Sequence changes in a minibinder against a methyltransferase type 12 domain-containing protein

The target is a bacterial methyltransferase type 12 domain-containing protein.

Target sequence: MKSSLELKEMYGKKYVDNYENHSPIRLERLVSYFSLNNTHVAVDFACGNGMLMEYVAPQVKEYIGVDFSEFFIDSANNRKNRLGIANAKFVHSEIENFCQTHKKIFDVGFAMDFSGHVYDKEWVKILNNIRASLKVNGKLYLHRRLVFGLTNLGYYRITIH

Starting minibinder sequence: MLETFEYFINGRTFRLIARLNDDGTIEIRVEAPADSKEARAVVRELERRNGEVDYADDDNRFVLRIKSRDGDLLELGEQLFEVLARV

Predicted structure:
């Protein structure tokens, strides 16, 4: 069972630098399923190096990425600057802390690569904080890597009523 | 609390609507034929959790009620995702 501290240690500078060299192709496959428009305020939880920003920010009013790794946030800001994306910002924060000050704000949330590294009880707690940050009728897009080598074609969407 | 879960797994789509009632029970409506592999898998999981299964009306939906001391729709949504992924 991995704790929050163990997860933070896993995502140190060396891991982040290596991650830049391996683009996950599955985000490109999933983009066509997103329901986005230019009035949305979108949040990307555990945003990593900001790869999802490239697909989401052009379609929304504002994109906000959140990650507890300062190294991922630095990498994401470099990507933002290199690509000239003006409507994105990145926040170095734990998800729970971020959500405590952002209640019912977001139209669309993403947690696309986070759940594979979090144990069930900690993940449910994080999900409840994320839920509280979404507006009524807000949508949360989740991808979860399935155990025993199942494909990454499994994802789901939660609509908050 | 009321939430819609839409699962996309291996090219299949499965939808359910979950409501957390004030008394702590969770009511789940499944949008699939009751005899489908997906619906049967959901029923088995909810019965494992000591849920009651009521077969609702003529629209191929059914209602399941479980008593849960945890009362968490998101936890249930995650568990059903794993169940459906194995169908």
């Amino acid at each position: 069972m991995k704790s929050s501290l163990e997860l933070k240690e896993m995502y140190g500078k060396k891991y982040v630098d290596n991650y830049e060299n391996h683009s996950p192709i599955r985000l490109e496959r999933l983009v066509s399923y997103f329901s986005l428009n230019n009035t949305h305020v979108a949040v990307d939880f555990a945003c990593g190096n900001g790869m999802l920003m490239e697909y989401v920010a052009p379609q929304v009013k504002e994109y906000i990425g959140v990650d507890f790794s300062e190294f991922f946030i630095d990498s994401a800001n470099n990507r933002k600057n290199r690509l000239g994306i003006a409507n994105a910002k990145f926040v170095h924060s734990e998800i729970e802390n971020f959500c405590q000050t952002h209640k019912k704000i977001f139209d669309v949330g993403f947690a696309m690569d986070f759940s594979g590294h979090v144990y069930d009880k900690e993940w449910v707690k994080i999900l409840n904080n994320i839920r509280a940050s979404l507006k009524v009728n807000g949508k949360l897009y989740l991808h979860r890597r399935l155990v025993f080598g199942l494909t990454n074609l499994g994802y789901y969407r939660i609509t908050i009523h | 609390m009321l939430e819609t879960f839409e699962y996309f797994i291996n090219g299949r789509t499965f939808r359910l609507i979950a409501r957390l009632n004030d008394d702590g029970t969770i009511e789940i409506r499944v949008e699939a034929p009751a005899d489908s592999k997906e619906a049967r898998a959901v029923v088995r999981e909810l019965e494992r959790r000591n849920g009651e299964v009521d077969y609702a009306d003529d629209d191929n939906r059914f209602v399941l009620r479980i008593k849960s001391r945890d009362g968490d729709l998101l936890e249930l949504g995650e568990q059903l995702f794993e169940v459906l992924a194995r169908v």

All structures and outcomes here come from computational prediction rather than measurement, and real binding may differ.

The first mutant carries Leu2Glu, in the binder's first strand, where Leu2 shares a backbone hydrogen bond with target His161 and rests against it. Predicted binding is essentially unchanged, and the starting design remains the running best. Glu2 makes the same contacts, which suggests that they do not depend on a hydrophobic side chain.

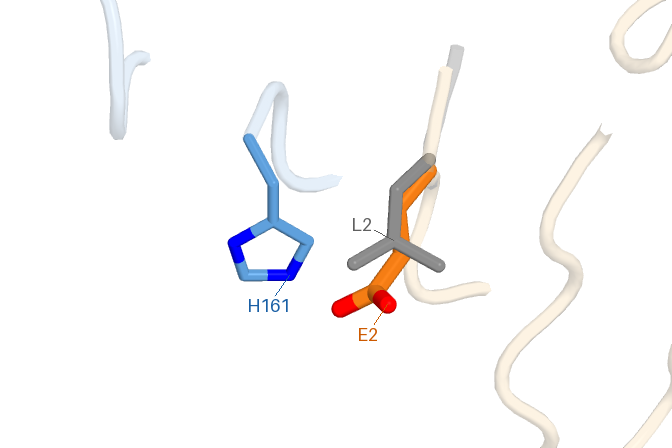
Leu2Glu beside target His161, with the old side chain in gray, the new one in orange and the target in blue. These views use one predicted model apiece and draw its polar contacts as dashes; the text follows the consensus of the predictions, so the two can differ.

In Asp72Ser/Phe81Tyr, the changes replace a loop aspartate that hydrogen-bonds to target Asn128 and a second-helix phenylalanine that lies against target Arg144, Leu146, Gly154 and Tyr156. The result is a predicted gain, and this mutant becomes the running best. Ser72 only grazes target Val124, whereas Tyr81 contacts target Gly154, Tyr155 and Tyr156 and hydrogen-bonds to the backbone of Arg144 and Gly154. Anchoring the ring through a hydroxyl is a plausible benefit, although neither change is tested alone.

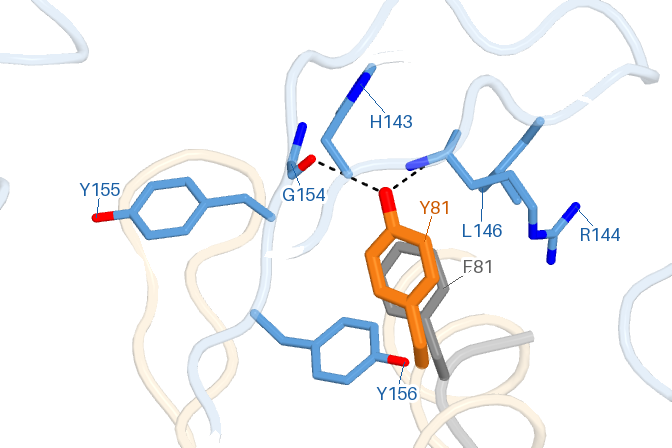
Phe81Tyr among target His143, Arg144, Leu146, Gly154, Tyr155 and Tyr156.

Glu6Arg alters a first-strand residue that pairs with the backbone of target Arg157 and forms a salt bridge with its side chain. This mutant is predicted to bind much worse, and it cannot be placed reliably on the target. The likely cause is that an attractive charge pair gives way to two neighboring positive charges.

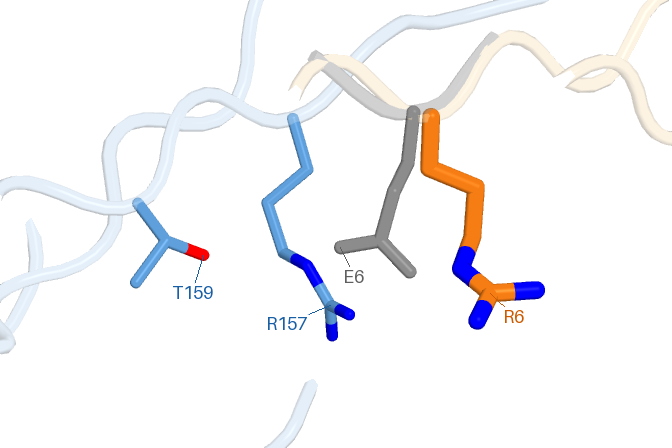
Glu6Arg near target Arg157 and Thr159.

Glu78Asp shortens a second-helix side chain that forms a salt bridge with target Arg144, hydrogen-bonds to Tyr156 and touches Val118 and Leu127. A predicted gain follows, and the change joins the running best. Asp78 retains the salt bridge and the bond to Tyr156, while adding hydrogen bonds to target Trp123 and, through its own backbone, to Arg144. Farther along the helix, binder Glu82 now meets target Leu146, and binder Arg86 meets target Phe148. The shorter acid may let the helix settle more closely while preserving the charge pairing.

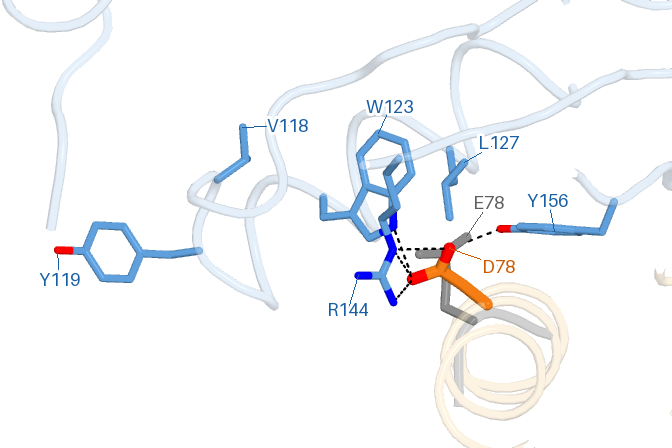
Glu78Asp with target Val118, Tyr119, Trp123, Leu127, Arg144 and Tyr156.

The next mutant is Asn10Asp/Glu75His/Asp78His. In the running best, loop residue Asn10 pairs with the backbone of target Leu153, Glu75 touches target Val124, and Asp78 engages target Trp123, Arg144 and Tyr156. The combination is predicted to bind worse and is not kept. Asp10 has no lasting contact, while His75 still touches Val124. His78 hydrogen-bonds to Arg144 and Tyr156 but lacks the salt bridge. Either the missing charge or the lost loop contact could contribute.

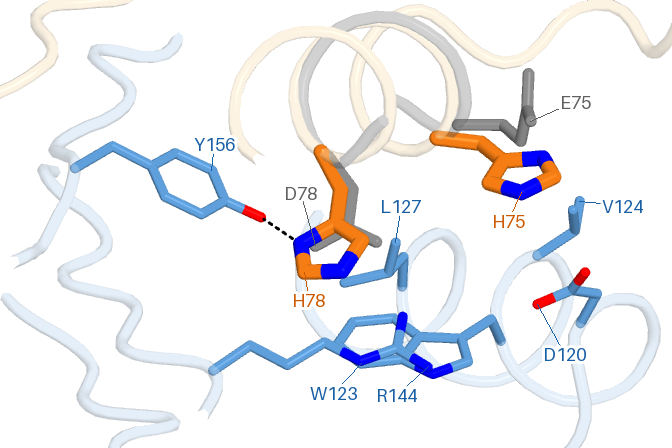
Asp78His and Glu75His with target Asp120, Trp123, Val124, Leu127, Arg144 and Tyr156.

Asp78Val/Tyr81Met replaces both the acid paired with target Arg144 and the ring that, in the running best, hydrogen-bonds to target His143 and the Gly154 backbone. The predicted loss is large. Val78 contacts target Tyr119 instead of its former partners, and Met81 touches only target Tyr156. These nonpolar side chains probably cannot sustain the polar network that holds the helix, though their separate effects are unknown.

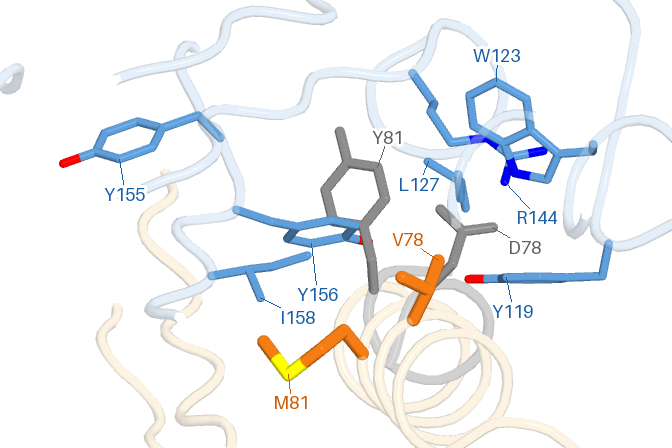
Asp78Val and Tyr81Met with target residues including Tyr119, Trp123, Arg144 and Tyr156.

Glu6Gly/Glu82Met changes two binder acids: Glu6, which pairs with target Arg157, and Glu82, which pairs with target Arg144 and touches Leu146. This mutant is predicted to bind far worse than the running best. No dependable bound arrangement emerges, so the explanation rests on general chemistry. Neither replacement can form a salt bridge, and a flexible glycine may also loosen the first strand.

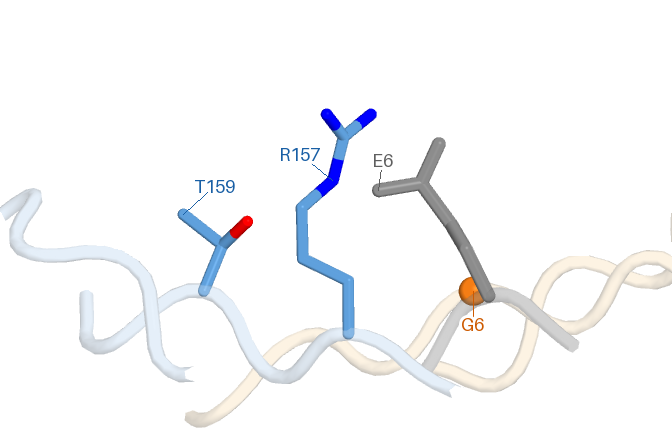
Glu6Gly, laid onto the earlier design's pose, near target Arg157 and Thr159.

Phe5Tyr/Tyr81Val adds a hydroxyl to the first-strand ring that rests on target Ile158, and substitutes valine for the tyrosine lying across target Arg144, Leu146 and Gly154 through Tyr156. A large predicted loss results, with the binder's position left uncertain. Valine is short and poorly suited to helices, and a hydroxyl at position 5 may be unwelcome beside a hydrophobic residue. Either effect could be responsible.

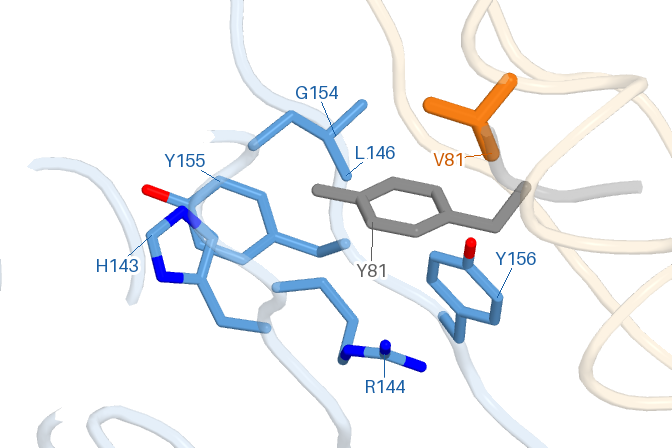
Tyr81Val among target His143, Arg144, Leu146, Gly154, Tyr155 and Tyr156.

Leu2Glu/Glu3Asp/Ser72Asp combines two first-strand changes with a return to the original loop residue. Beforehand, Leu2 contacts target His161, Glu3 forms a salt bridge with target Arg131 and touches Ile158, and Ser72 has no stable partner. The mutant is predicted to bind much better, and all three changes pass into the running best. Glu2 keeps the backbone pairing. Asp3 preserves the salt bridge while also reaching target Ile160 and hydrogen-bonding to the His161 backbone. Asp72 regains its bond to target Asn128 and touches Val124. Since Leu2Glu alone makes little difference in the starting design, the two aspartates are the likelier contributors, but neither is isolated.

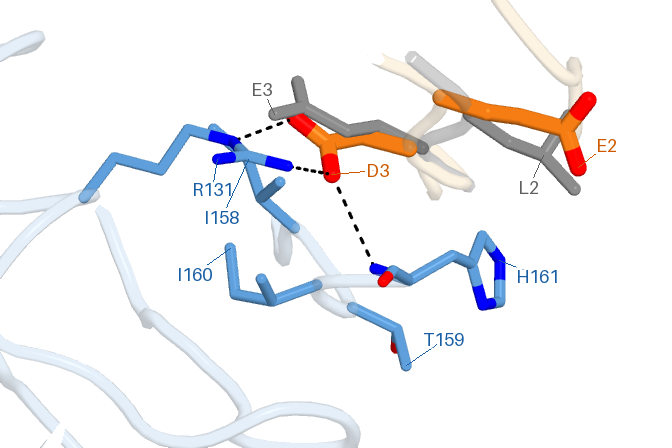
Glu3Asp and Leu2Glu with target Arg131, Ile158, Thr159, Ile160 and His161.

Both changes in Leu74Tyr/Tyr81Met fall in the second helix. Leu74 sits against the target helix at Leu127, Asn128 and Arg131, while Tyr81 covers the patch around target Gly154 and bonds to its backbone. The outcome is a predicted loss. Tyr74 trades contact with Asn128 for target Ile158, and Met81 touches target Arg144, Leu153, Gly154 and Tyr156 without a hydrogen bond. This again fits a preference for tyrosine at position 81, although the added bulk at position 74 may also matter.

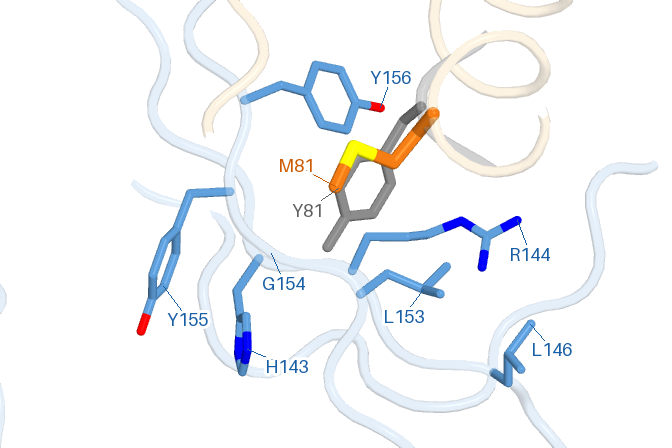
Tyr81Met with target residues including Arg144, Leu146, Leu153, Gly154 and Tyr156.

Glu2Leu/Ile9Ser/Gln79Glu involves the backbone partner of target His161 and two peripheral residues: Ile9 in the first strand brushes target Gly154, and Gln79 in the second helix brushes target Arg144. Together they give a large predicted loss. Leu2 keeps the backbone bond and leans on His161, Ser9 and Glu79 make no persistent contact, and binder Asp3 loses its packing against target Arg131 and Ile160. These modest shifts do not readily explain the size of the effect. Ile9 may help support the binder's own fold.

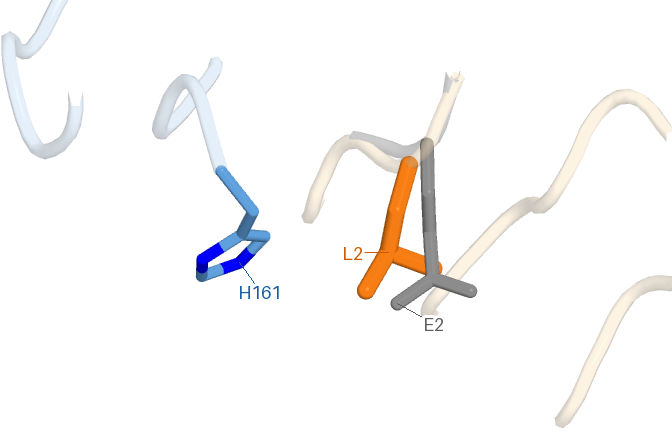
Glu2Leu beside target His161.

Glu2Leu/Asp3Asn restores leucine next to target His161 and neutralizes the aspartate that engages target Arg131, Ile158, Ile160 and His161. The pair is predicted to bind worse. Leu2 maintains the backbone pairing, but Asn3 retains only the contact with Ile158. Asparagine is close to aspartate in size, and leucine and glutamate perform alike at position 2 in the starting design, so the missing charge opposite Arg131 is the probable cause.

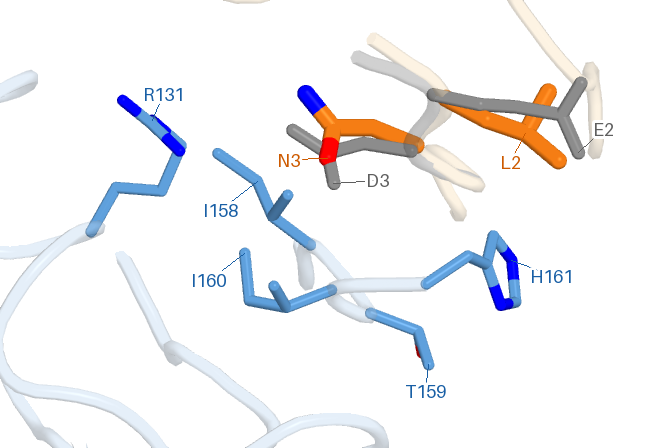
Asp3Asn and Glu2Leu with target Arg131, Ile158, Thr159, Ile160 and His161.

Glu2Asp/Glu6Asp shortens two first-strand acids, which pair with target His161 and Arg157, respectively. This brings a predicted loss. Asp6 keeps both its backbone bond and its salt bridge, but Asp2 loses the backbone bond to His161, and binder Arg15 now lies near the like-charged target Arg157. Aspartate generally favors strands less than glutamate does, so the end of this strand may fray, with no new hydrogen bond to compensate as at position 3.

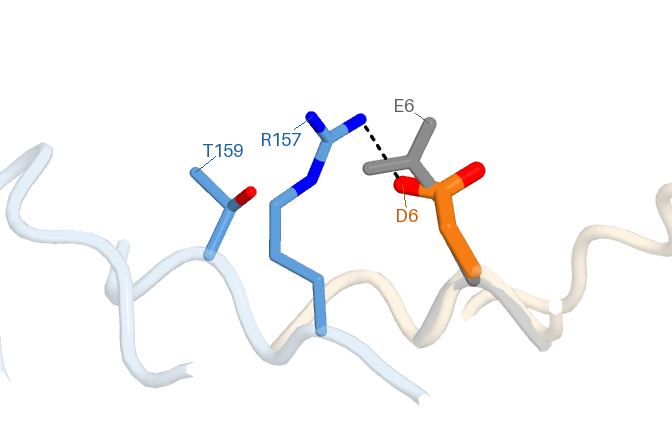
Glu6Asp near target Arg157 and Thr159.

Asp72Gln places a longer, neutral side chain at the loop position that touches target Val124 and hydrogen-bonds to Asn128. The mutant is predicted to bind worse. Gln72 still bonds to Asn128 but leaves Val124. Elsewhere, binder Asp3 loses its contacts with target Ile160 and His161, and binder Asp78 loses target Leu127. A compact residue in this loop may help seat the rest of the interface.

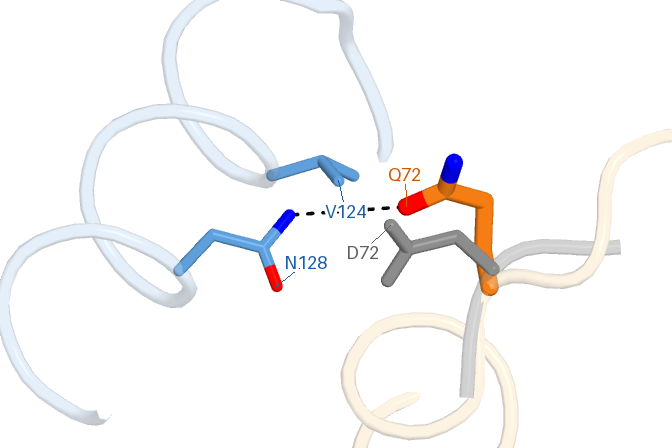
Asp72Gln beside target Val124 and Asn128.

Gly77Lys introduces a side chain at a second-helix position that makes only glancing contact with target Tyr156. The predicted loss is large, and the model finds no reliable placement for the binder. A long, charged residue probably does not fit where the helix approaches the target, although no modelled contacts confirm this.

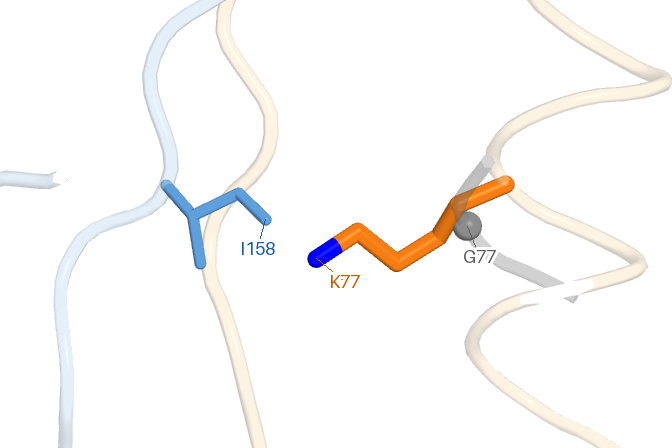
Gly77Lys near target Ile158.

The best design overall is the one produced by Leu2Glu/Glu3Asp/Ser72Asp. With position 72 back to aspartate, it differs from the start by Leu2Glu/Glu3Asp/Glu78Asp/Phe81Tyr. It is predicted to bind much better than the starting design, and its interface is modelled with confidence.

Final minibinder sequence: MEDTFEYFINGRTFRLIARLNDDGTIEIRVEAPADSKEARAVVRELERRNGEVDYADDDNRFVLRIKSRDGDLLELGDQLYEVLARV

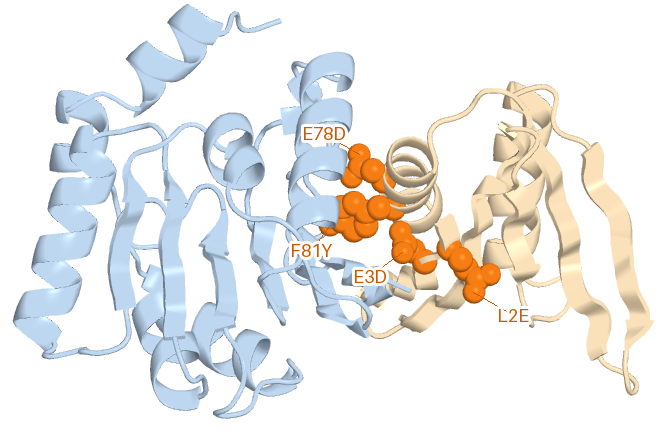
The final complex, with the target in pale blue, the binder in pale orange and the side chains that differ from the start as orange spheres.

The predictions favor a binder whose first strand pairs with the target backbone from Tyr155 to His161, through binder positions 2, 4, 6 and 8, with binder Phe5 and Tyr7 supplying aromatic packing. They also favor acids opposite the target's arginines: Asp3 at Arg131, Glu6 at Arg157, and Asp78 and Glu82 at Arg144. The preferred length depends on the site. Aspartate improves on glutamate at position 78 and belongs to the best combination at position 3, but is disfavored when placed at positions 2 and 6 together. Position 2 accepts leucine or glutamate, both of which preserve the backbone pairing.

Along the binder's loop and second helix, the predictions favor Asp72 beside target Asn128, Leu74 against the target helix, and Tyr81 with its hydroxyl bonded to the target backbone. They disfavor arginine at position 6, glutamine at 72 and lysine in place of Gly77. Combinations that remove the acid at 3, 6, 78 or 82, or replace Tyr81 or Ile9, also give predicted losses, although the share of each change is unresolved.